The target was a phasin domain-containing protein from Actibacterium.

Target sequence: MSTKTPLSIFPAGDTEGFSALSTFGTSIMENMGRYGTEVVEFMSLRLQEDFKTQHELMQCRDMSKLAEIQSRYLKTAMDQYSAETGKLMKMGTEIFGDAFKNAKS

Starting binder sequence: MSEEEALEEVEREIERGPRERRIRARALLRMFLQDPGMLAEFLAAQGYSPRRTRRIVRRKFRFNVRIVREMLKEN

Structure prediction before any mutation:
């Protein structure tokens, strides 16, 4: 008899089934910690770029160079979002692979 | 306070400053207004729900507005 509970994703059952689901959940939580840390560090990097750009504008003595600062900021942002997407995709592949291997244990 | 009200308030603060500070602050704000779209697109690619995406983008925008205000304080 399957039973649904709003706060549990682990069915009541045998020890091996519970252990496998528990191991799977622990692996996901550990790798979500890596994922969460990476996202936080990326957002910090983005904020650092924002502060850097503020300082560049404050120190810019040639107003004709403002367009160059803008172009660099936007290119850097586009590059950083693209690179981070690739990095997170790689981490996602590793998380799925690790979870699968651990669930078999 | 809505993001529109926060933006209008910053724009009023910018207009009160000296000419060179206004030019720099407008440039920075214009650059920061480009980031919300890129961030939203990035978060959607990661599978974030529309609601979670809006929340994160709004928080980032509030930080960016604060950065512009700090520029205005530094002369």
């Amino acid at each position: 008899m399957s039973t649904k509970t709003p706060l549990s994703i682990f069915p009541a059952g045998d020890t091996e089934g519970f252990s496998a689901l528990s191991t799977f959940g622990t692996s996901i939580m550990e790798n979500m910690g890596r994922y969460g840390t990476e996202v936080v560090e990326f957002m910090s990097l983005r904020l650092q770029e924002d502060f850097k750009t503020q300082h560049e504008l404050m120190q810019c003595r040639d107003m004709s160079k403002l367009a160059e600062i803008q172009s660099r900021y936007l290119k850097t942002a586009m590059d950083q979002y693209s690179a981070e997407t690739g990095k997170l995709m790689k981490m996602g592949t590793e998380i799925f692979g690790d979870a699968f291997k651990n669930a078999k244990s | 306070m809505s993001e529109e009200e926060a933006l209008e308030e910053v724009e009023r603060e910018i207009e009160r400053g000296p000419r060179e500070r206004r030019i720099r602050a407008r440039a920075l704000l214009r650059m920061f207004l480009q980031d919300p779209g890129m961030l939203a697109e990035f978060l959607a690619a990661q599978g974030y729900s529309p609601r979670r995406t809006r929340r994160i983008v709004r928080r980032k925008f509030r930080f960016n507005v604060r950065i512009v205000r700090e520029m205005l304080k530094e002369n």

All structures and binding effects described here were computed, and none was measured.

## Candidate 1: M31F+Q46Y

The starting design served as the template, the running best against which a candidate was judged. In its second helix, Met31 lay against the target's Thr53, Leu57, Gln70 and Tyr73, and Gln46 against Leu88. The predicted effect of M31F+Q46Y on binding was a large reduction. No reliable bound structure emerged. Either rigid ring may have fitted poorly where a flexible side chain had been.

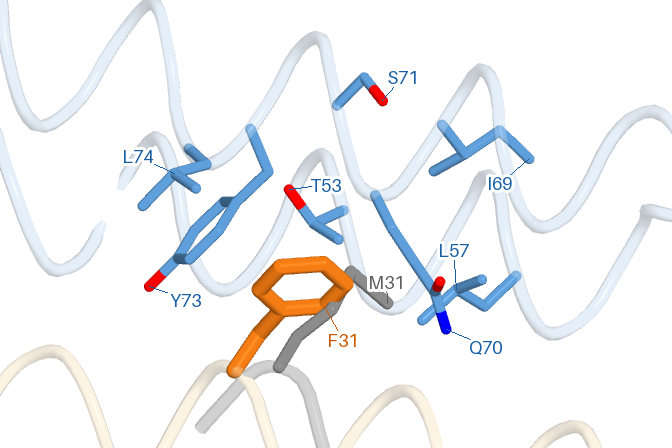
M31F is shown near target Thr53, Leu57, Gln70 and Tyr73, with the old side chain gray, the new one orange and target residues blue. The close-ups each come from a single predicted structure, whose polar contacts are dashed; a bond that most other predictions lack is treated as absent in the text.

## Candidate 2: F42Y

The binder's Phe42, in helix 2, nestled among the target's Phe42, Tyr81, Glu84 and Leu88. With F42Y, predicted binding worsened sharply, and the binder's placement became uncertain. Tyrosine adds only a hydroxyl, which suggested that this largely nonpolar site lacked room or a partner for a polar tip.

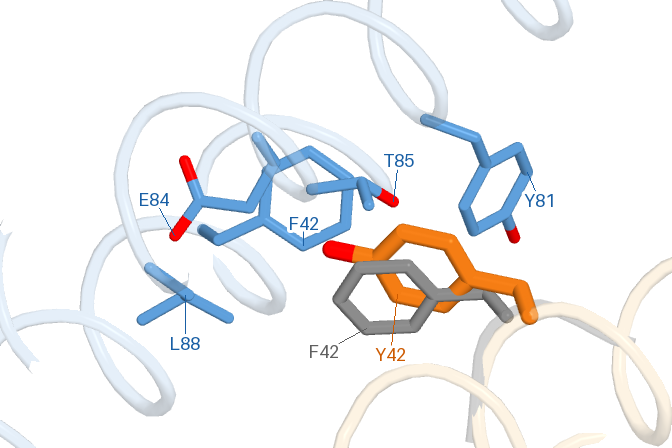
F42Y, laid onto the earlier design's pose, is shown with target Phe42, Tyr81, Glu84, Thr85 and Leu88.

## Candidate 3: Q34N+Q46F

In helix 2, Gln34 touched the target's Leu74, and Gln46 its Leu88. The Q34N+Q46F variant lost much of its predicted affinity and could not be docked with confidence. A ring at position 46 had again accompanied a steep drop, although the shorter side chain at 34 could also have been responsible.

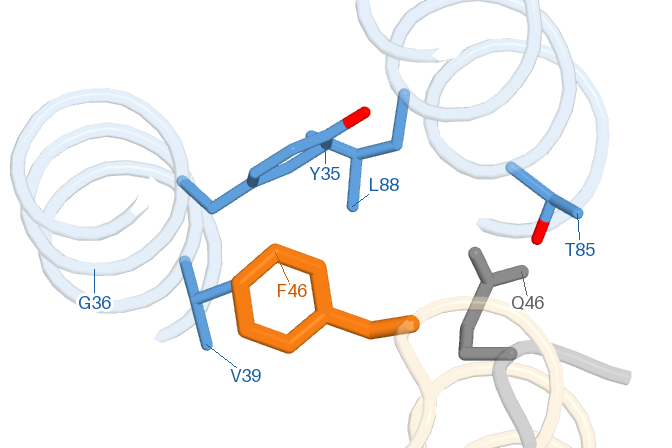
Q46F is shown with target Tyr35, Gly36, Val39, Thr85 and Leu88.

## Candidate 4: I67N

Ile67, in binder helix 3, rested on the target's Phe51 and Gln54, with a backbone hydrogen bond to the latter. The computed effect of I67N was a large reduction in binding. Asparagine only grazed those residues, and the binder's Leu39 and Met71 lost contact with target Met43 and Leu57, respectively. A small polar amide was probably a poor cover for the Phe51 ring.

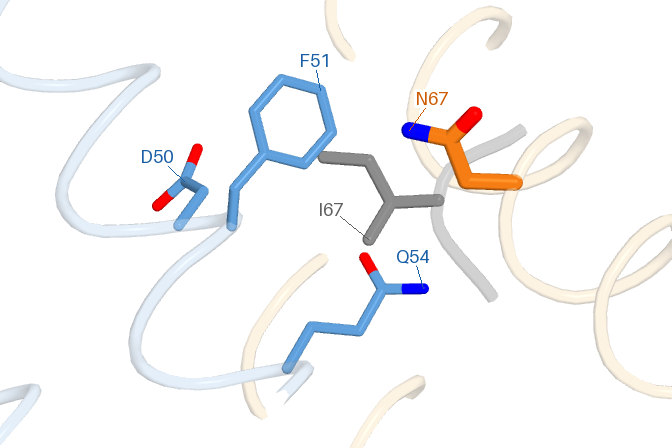
I67N is shown with target Asp50, Phe51 and Gln54.

## Candidate 5: F42M+Q46V

This candidate replaced the binder's Phe42, seated among target Phe42, Tyr81, Glu84 and Leu88, and Gln46, which shared Leu88. With F42M+Q46V, modelled binding improved, and this became the template.

Met42 kept the ring's partners and added Thr85. Val46 touched target Tyr35, Thr85 and Leu88 and made a backbone hydrogen bond to Tyr35, which the binder's Tyr48 now also met. A pliable chain beside a compact nonpolar one may have fitted this patch more closely, but their contributions could not be separated.

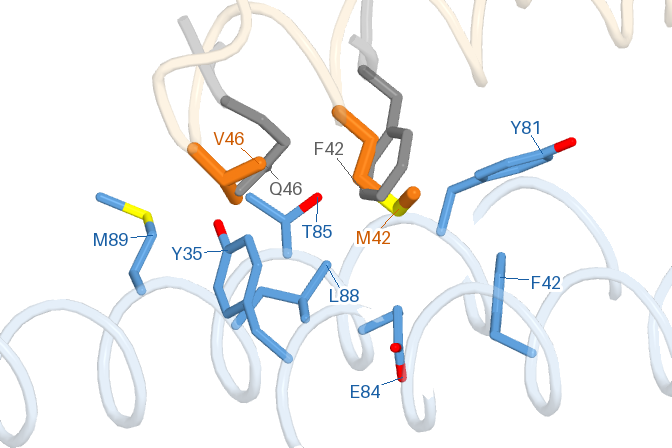
F42M+Q46V is shown with target Tyr35, Phe42, Tyr81, Glu84, Thr85, Leu88 and Met89.

## Candidate 6: E74H

Glu74, at the end of binder helix 3, only brushed the target's Met58. The E74H variant kept roughly the same predicted affinity, and the template stayed. Histidine made equally faint contact, so the negative charge seemed to matter little.

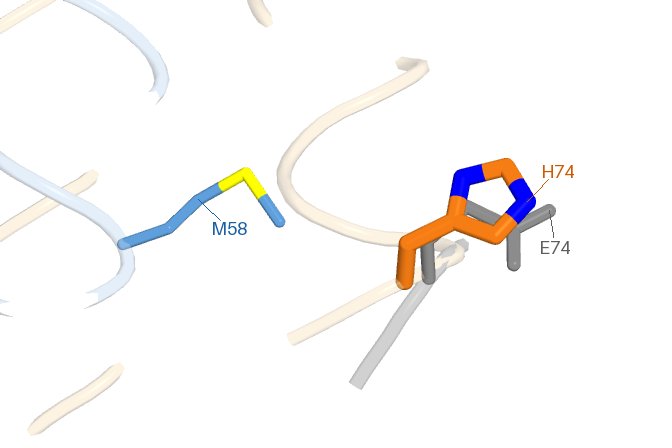
E74H is shown with target Met58, the old binder laid onto the new pose.

## Candidate 7: M38Y

Met38, in binder helix 2, lay on the target's Ala77, Met78 and Tyr81. The effect of M38Y, judged against the template, was a reduction in predicted binding. Tyrosine kept the same partners, and the binder's Met31 even gained target Leu74, so the contacts did not explain the loss.

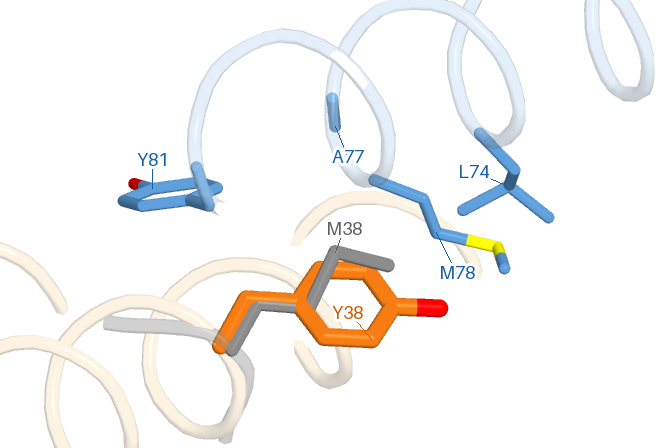
M38Y is shown with target Leu74, Ala77, Met78 and Tyr81.

## Candidate 8: K60N

Lys60, in binder helix 3, stretched across the target's Met43 and Leu47 and formed a salt bridge with Asp50. With K60N, computed binding worsened greatly, leaving no trustworthy model of the complex. Short, neutral asparagine presumably replaced neither lysine's hydrocarbon stem nor its charged tip.

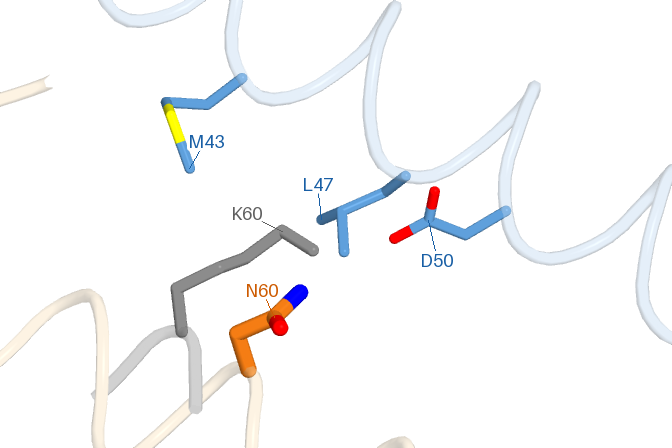
K60N is shown with target Met43, Leu47 and Asp50.

## Candidate 9: E20N+E74L

The binder's Glu20, in helix 2, had no lasting target contact, and Glu74 skimmed target Met58. The E20N+E74L variant was predicted to keep its affinity and was not adopted. Asn20 stayed clear, while Leu74 settled on Met58. The binder's Ala27 gained target Leu66, but Arg24 lost a hydrogen bond to the backbone of target Cys60, so gains and losses may have cancelled.

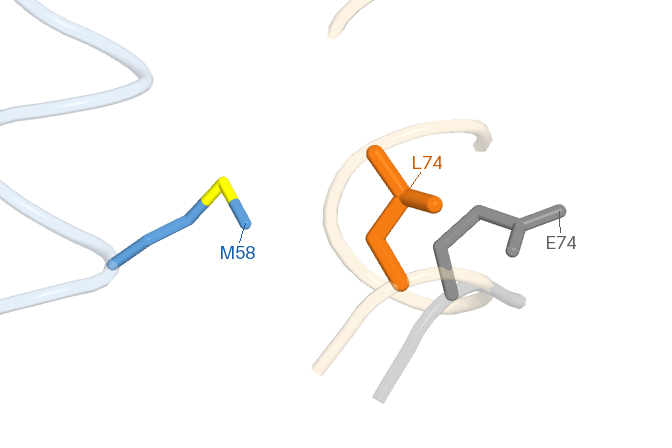
E74L is shown with target Met58.

## Candidate 10: Q34I+D35Y+M42E

All these swaps fell in binder helix 2. Gln34 touched target Leu74, and Met42 occupied the site around target Phe42 and Leu88. Asp35, though near the like-charged target Asp50, formed a salt bridge with Arg46 and a hydrogen bond with Tyr81.

The predicted effect of Q34I+D35Y+M42E was a large reduction in binding, with no dependable docked arrangement. Removing the salt bridge and placing an acid beside target Glu84 were both plausible causes, but no swap was tested alone.

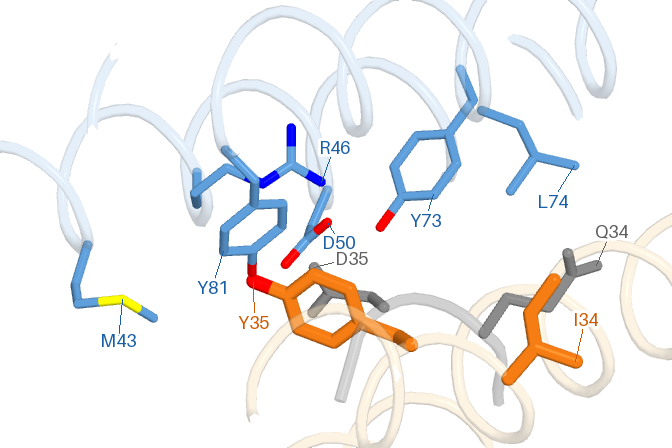
D35Y and Q34I, laid onto the earlier design's pose, are shown with target Met43, Arg46, Asp50, Tyr73, Leu74 and Tyr81.

## Candidate 11: Y48F

Tyr48, in the binder loop after helix 2, leaned on the target's Tyr35. With Y48F, predicted binding held, and the template was unchanged. Phenylalanine scarcely reached Tyr35, and the binder's Val46 lost its packing and hydrogen bond there, suggesting that these contacts were dispensable.

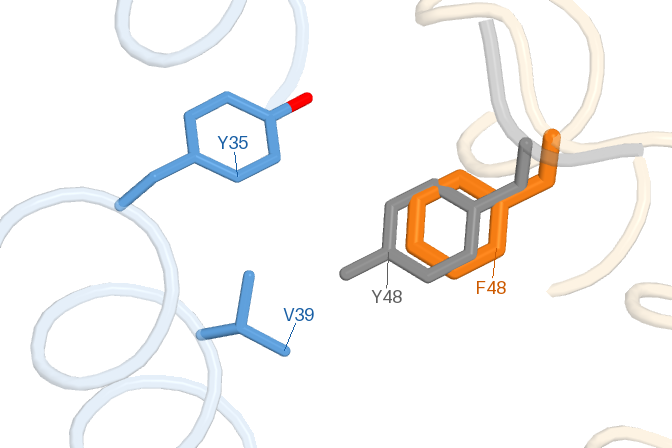
Y48F is shown with target Tyr35 and Val39.

## Candidate 12: L28M+Y48L

Leu28, in binder helix 2, met the target's Gln54 and Leu57, while Tyr48 met Tyr35. The L28M+Y48L variant kept about the same modelled affinity and was set aside. Met28 retained leucine's partners. The binder's Leu43, Leu48 and Ile56 reached target Met32, while Val46 left Tyr35 and Thr85. This edge apparently could trade one set of contacts for another.

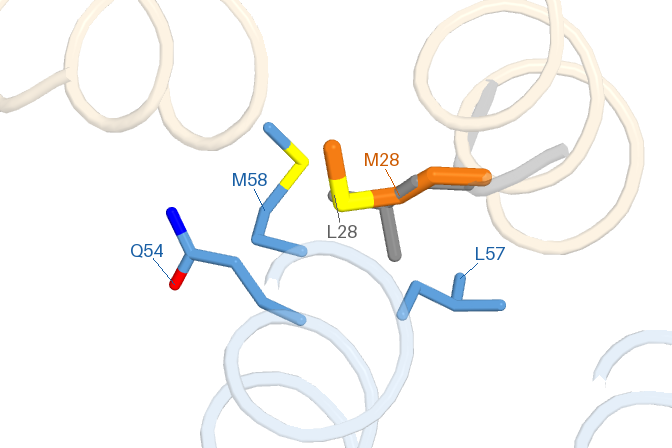
L28M is shown with target Gln54, Leu57 and Met58, the old binder laid onto the new pose.

## Candidate 13: A45K+M71F+E74Q

Ala45, in binder helix 2, hardly reached the target's Thr85 and Met89. In helix 3, Met71 lay on target Gln54 and Met58, and Glu74 grazed Met58. The effect of A45K+M71F+E74Q on computed binding was an improvement, making this the new template.

Lys45 rested on Thr85, Phe71 spanned Gln54, Leu57 and Met58, and Gln74 closed onto Met58. Fuller coverage of nonpolar surface probably helped, though no single swap could be credited. Contact with Met58 from position 74 had brought no net gain in candidate 9.

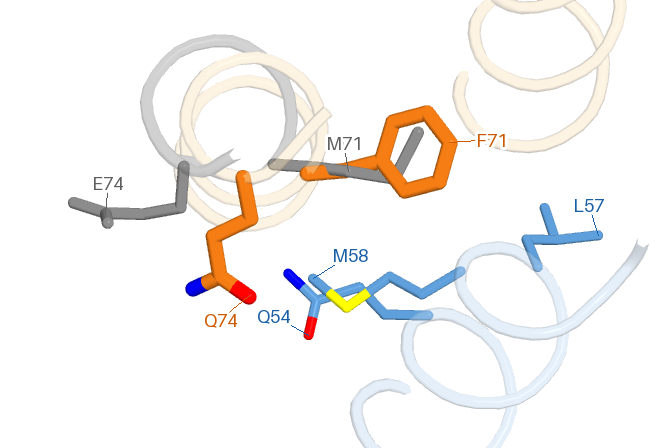
M71F+E74Q is shown with target Gln54, Leu57 and Met58.

## Candidate 14: A6I

Ala6, in binder helix 1, made no persistent contact with the target. With A6I, binding was predicted to hold, and the template remained. Isoleucine also stayed out of reach, so its added bulk presumably had nothing on the target to cover.

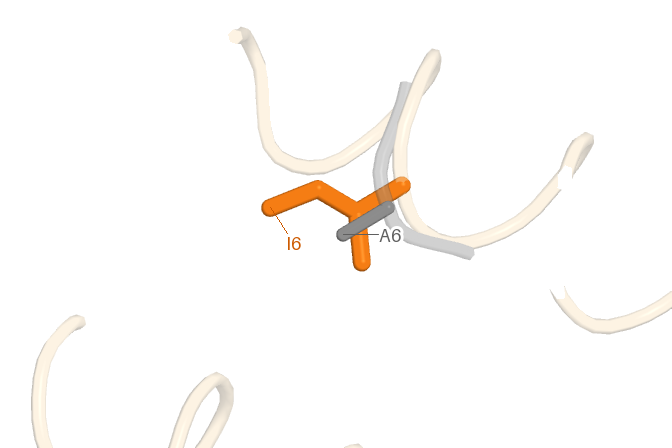
A6I is shown with the old binder laid onto the new pose and no target residue close enough to draw.

## Candidate 15: R21T+M42L+E70D

In binder helix 2, Arg21 had no regular partner, whereas Met42 touched target Phe42, Tyr81, Glu84, Thr85 and Leu88. Glu70, in helix 3, brushed target Gln54 and Met58. The R21T+M42L+E70D variant lost predicted affinity and was dropped.

Thr21 remained free, and Asp70 grazed only Gln54. Leu42 no longer reached target Phe42 or Thr85, and the binder's Val46 also lost Thr85. Leucine's shorter reach was a likely cause, though the other swaps could have contributed.

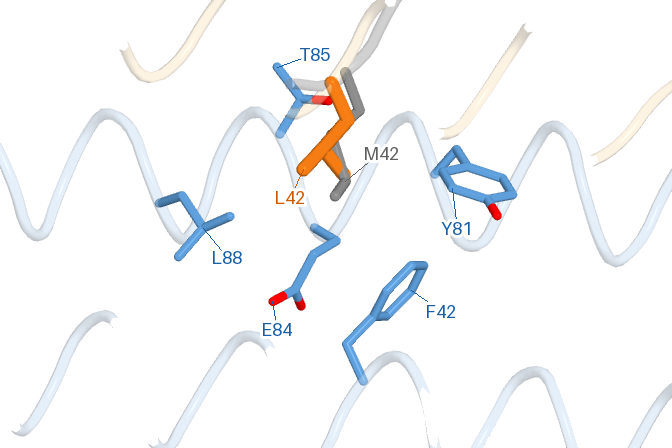
M42L is shown with target Phe42, Tyr81, Glu84, Thr85 and Leu88.

## Candidate 16: P36L

Pro36, in binder helix 2, had no stable contact with the target. The predicted effect of P36L on binding was an improvement, and the swap was kept.

Leucine made no steady contact either. However, the binder's Asp35 gained packing on target Tyr73 and Asn64 a hydrogen bond to Asp50, while Phe63 lost Phe51. Proline cannot donate a backbone hydrogen bond, so replacing it may have steadied the helix or adjusted how its neighbors faced the target.

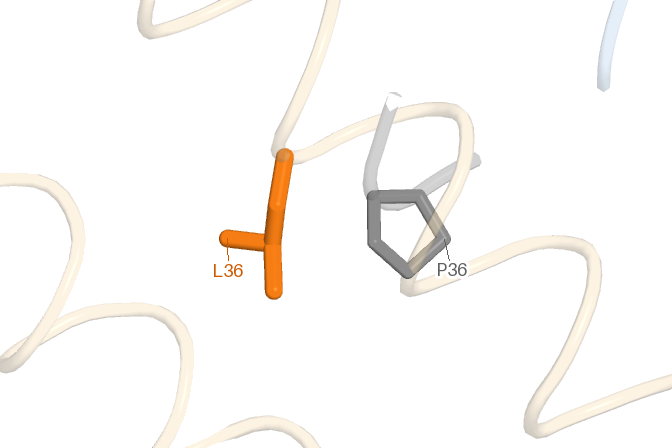
P36L is shown with no target residue close enough to draw.

## The resulting design

Candidate 16 was the best overall, carrying P36L+F42M+A45K+Q46V+M71F+E74Q. It was predicted to bind far better than the starting design, with a confidently modelled interface.

Final binder sequence: MSEEEALEEVEREIERGPRERRIRARALLRMFLQDLGMLAEMLAKVGYSPRRTRRIVRRKFRFNVRIVREFLKQN

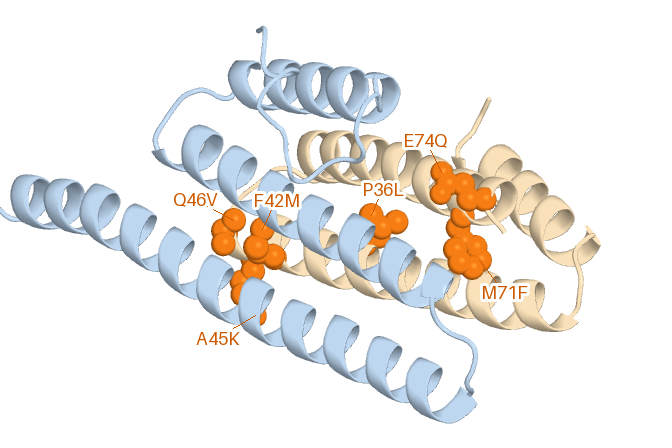
The whole final complex is shown with the target pale blue, the binder pale orange and side chains that differ from the start as orange spheres.

## What this target wants

The predictions favored broad nonpolar coverage of the target's helices by binder helices 2 and 3. Position 42 needed a hydrophobic side chain, probably one long enough to reach target Phe42. The best combinations had methionine there, compact valine at 46, lysine at 45 over target Thr85 and Met89, and phenylalanine at 71 over Leu57 and Met58. Met38 against target Tyr81 and Ile67 against Phe51 were worth keeping, and leucine was preferred to proline at 36 despite lying outside the interface.

Among polar contacts, the predictions favored the long, positive Lys60 paired with target Asp50. Asp35 paired with target Arg46 and Tyr81 also looked useful, though it was never changed alone. Binder positions 6, 20, 28, 48 and 74 tolerated the swaps tried.

The clearest things to avoid were tyrosine at 38 or 42 and asparagine at 60 or 67. Rings at 31 or 46 and glutamate or leucine at 42 were also suspect, although their predicted losses came only alongside other swaps.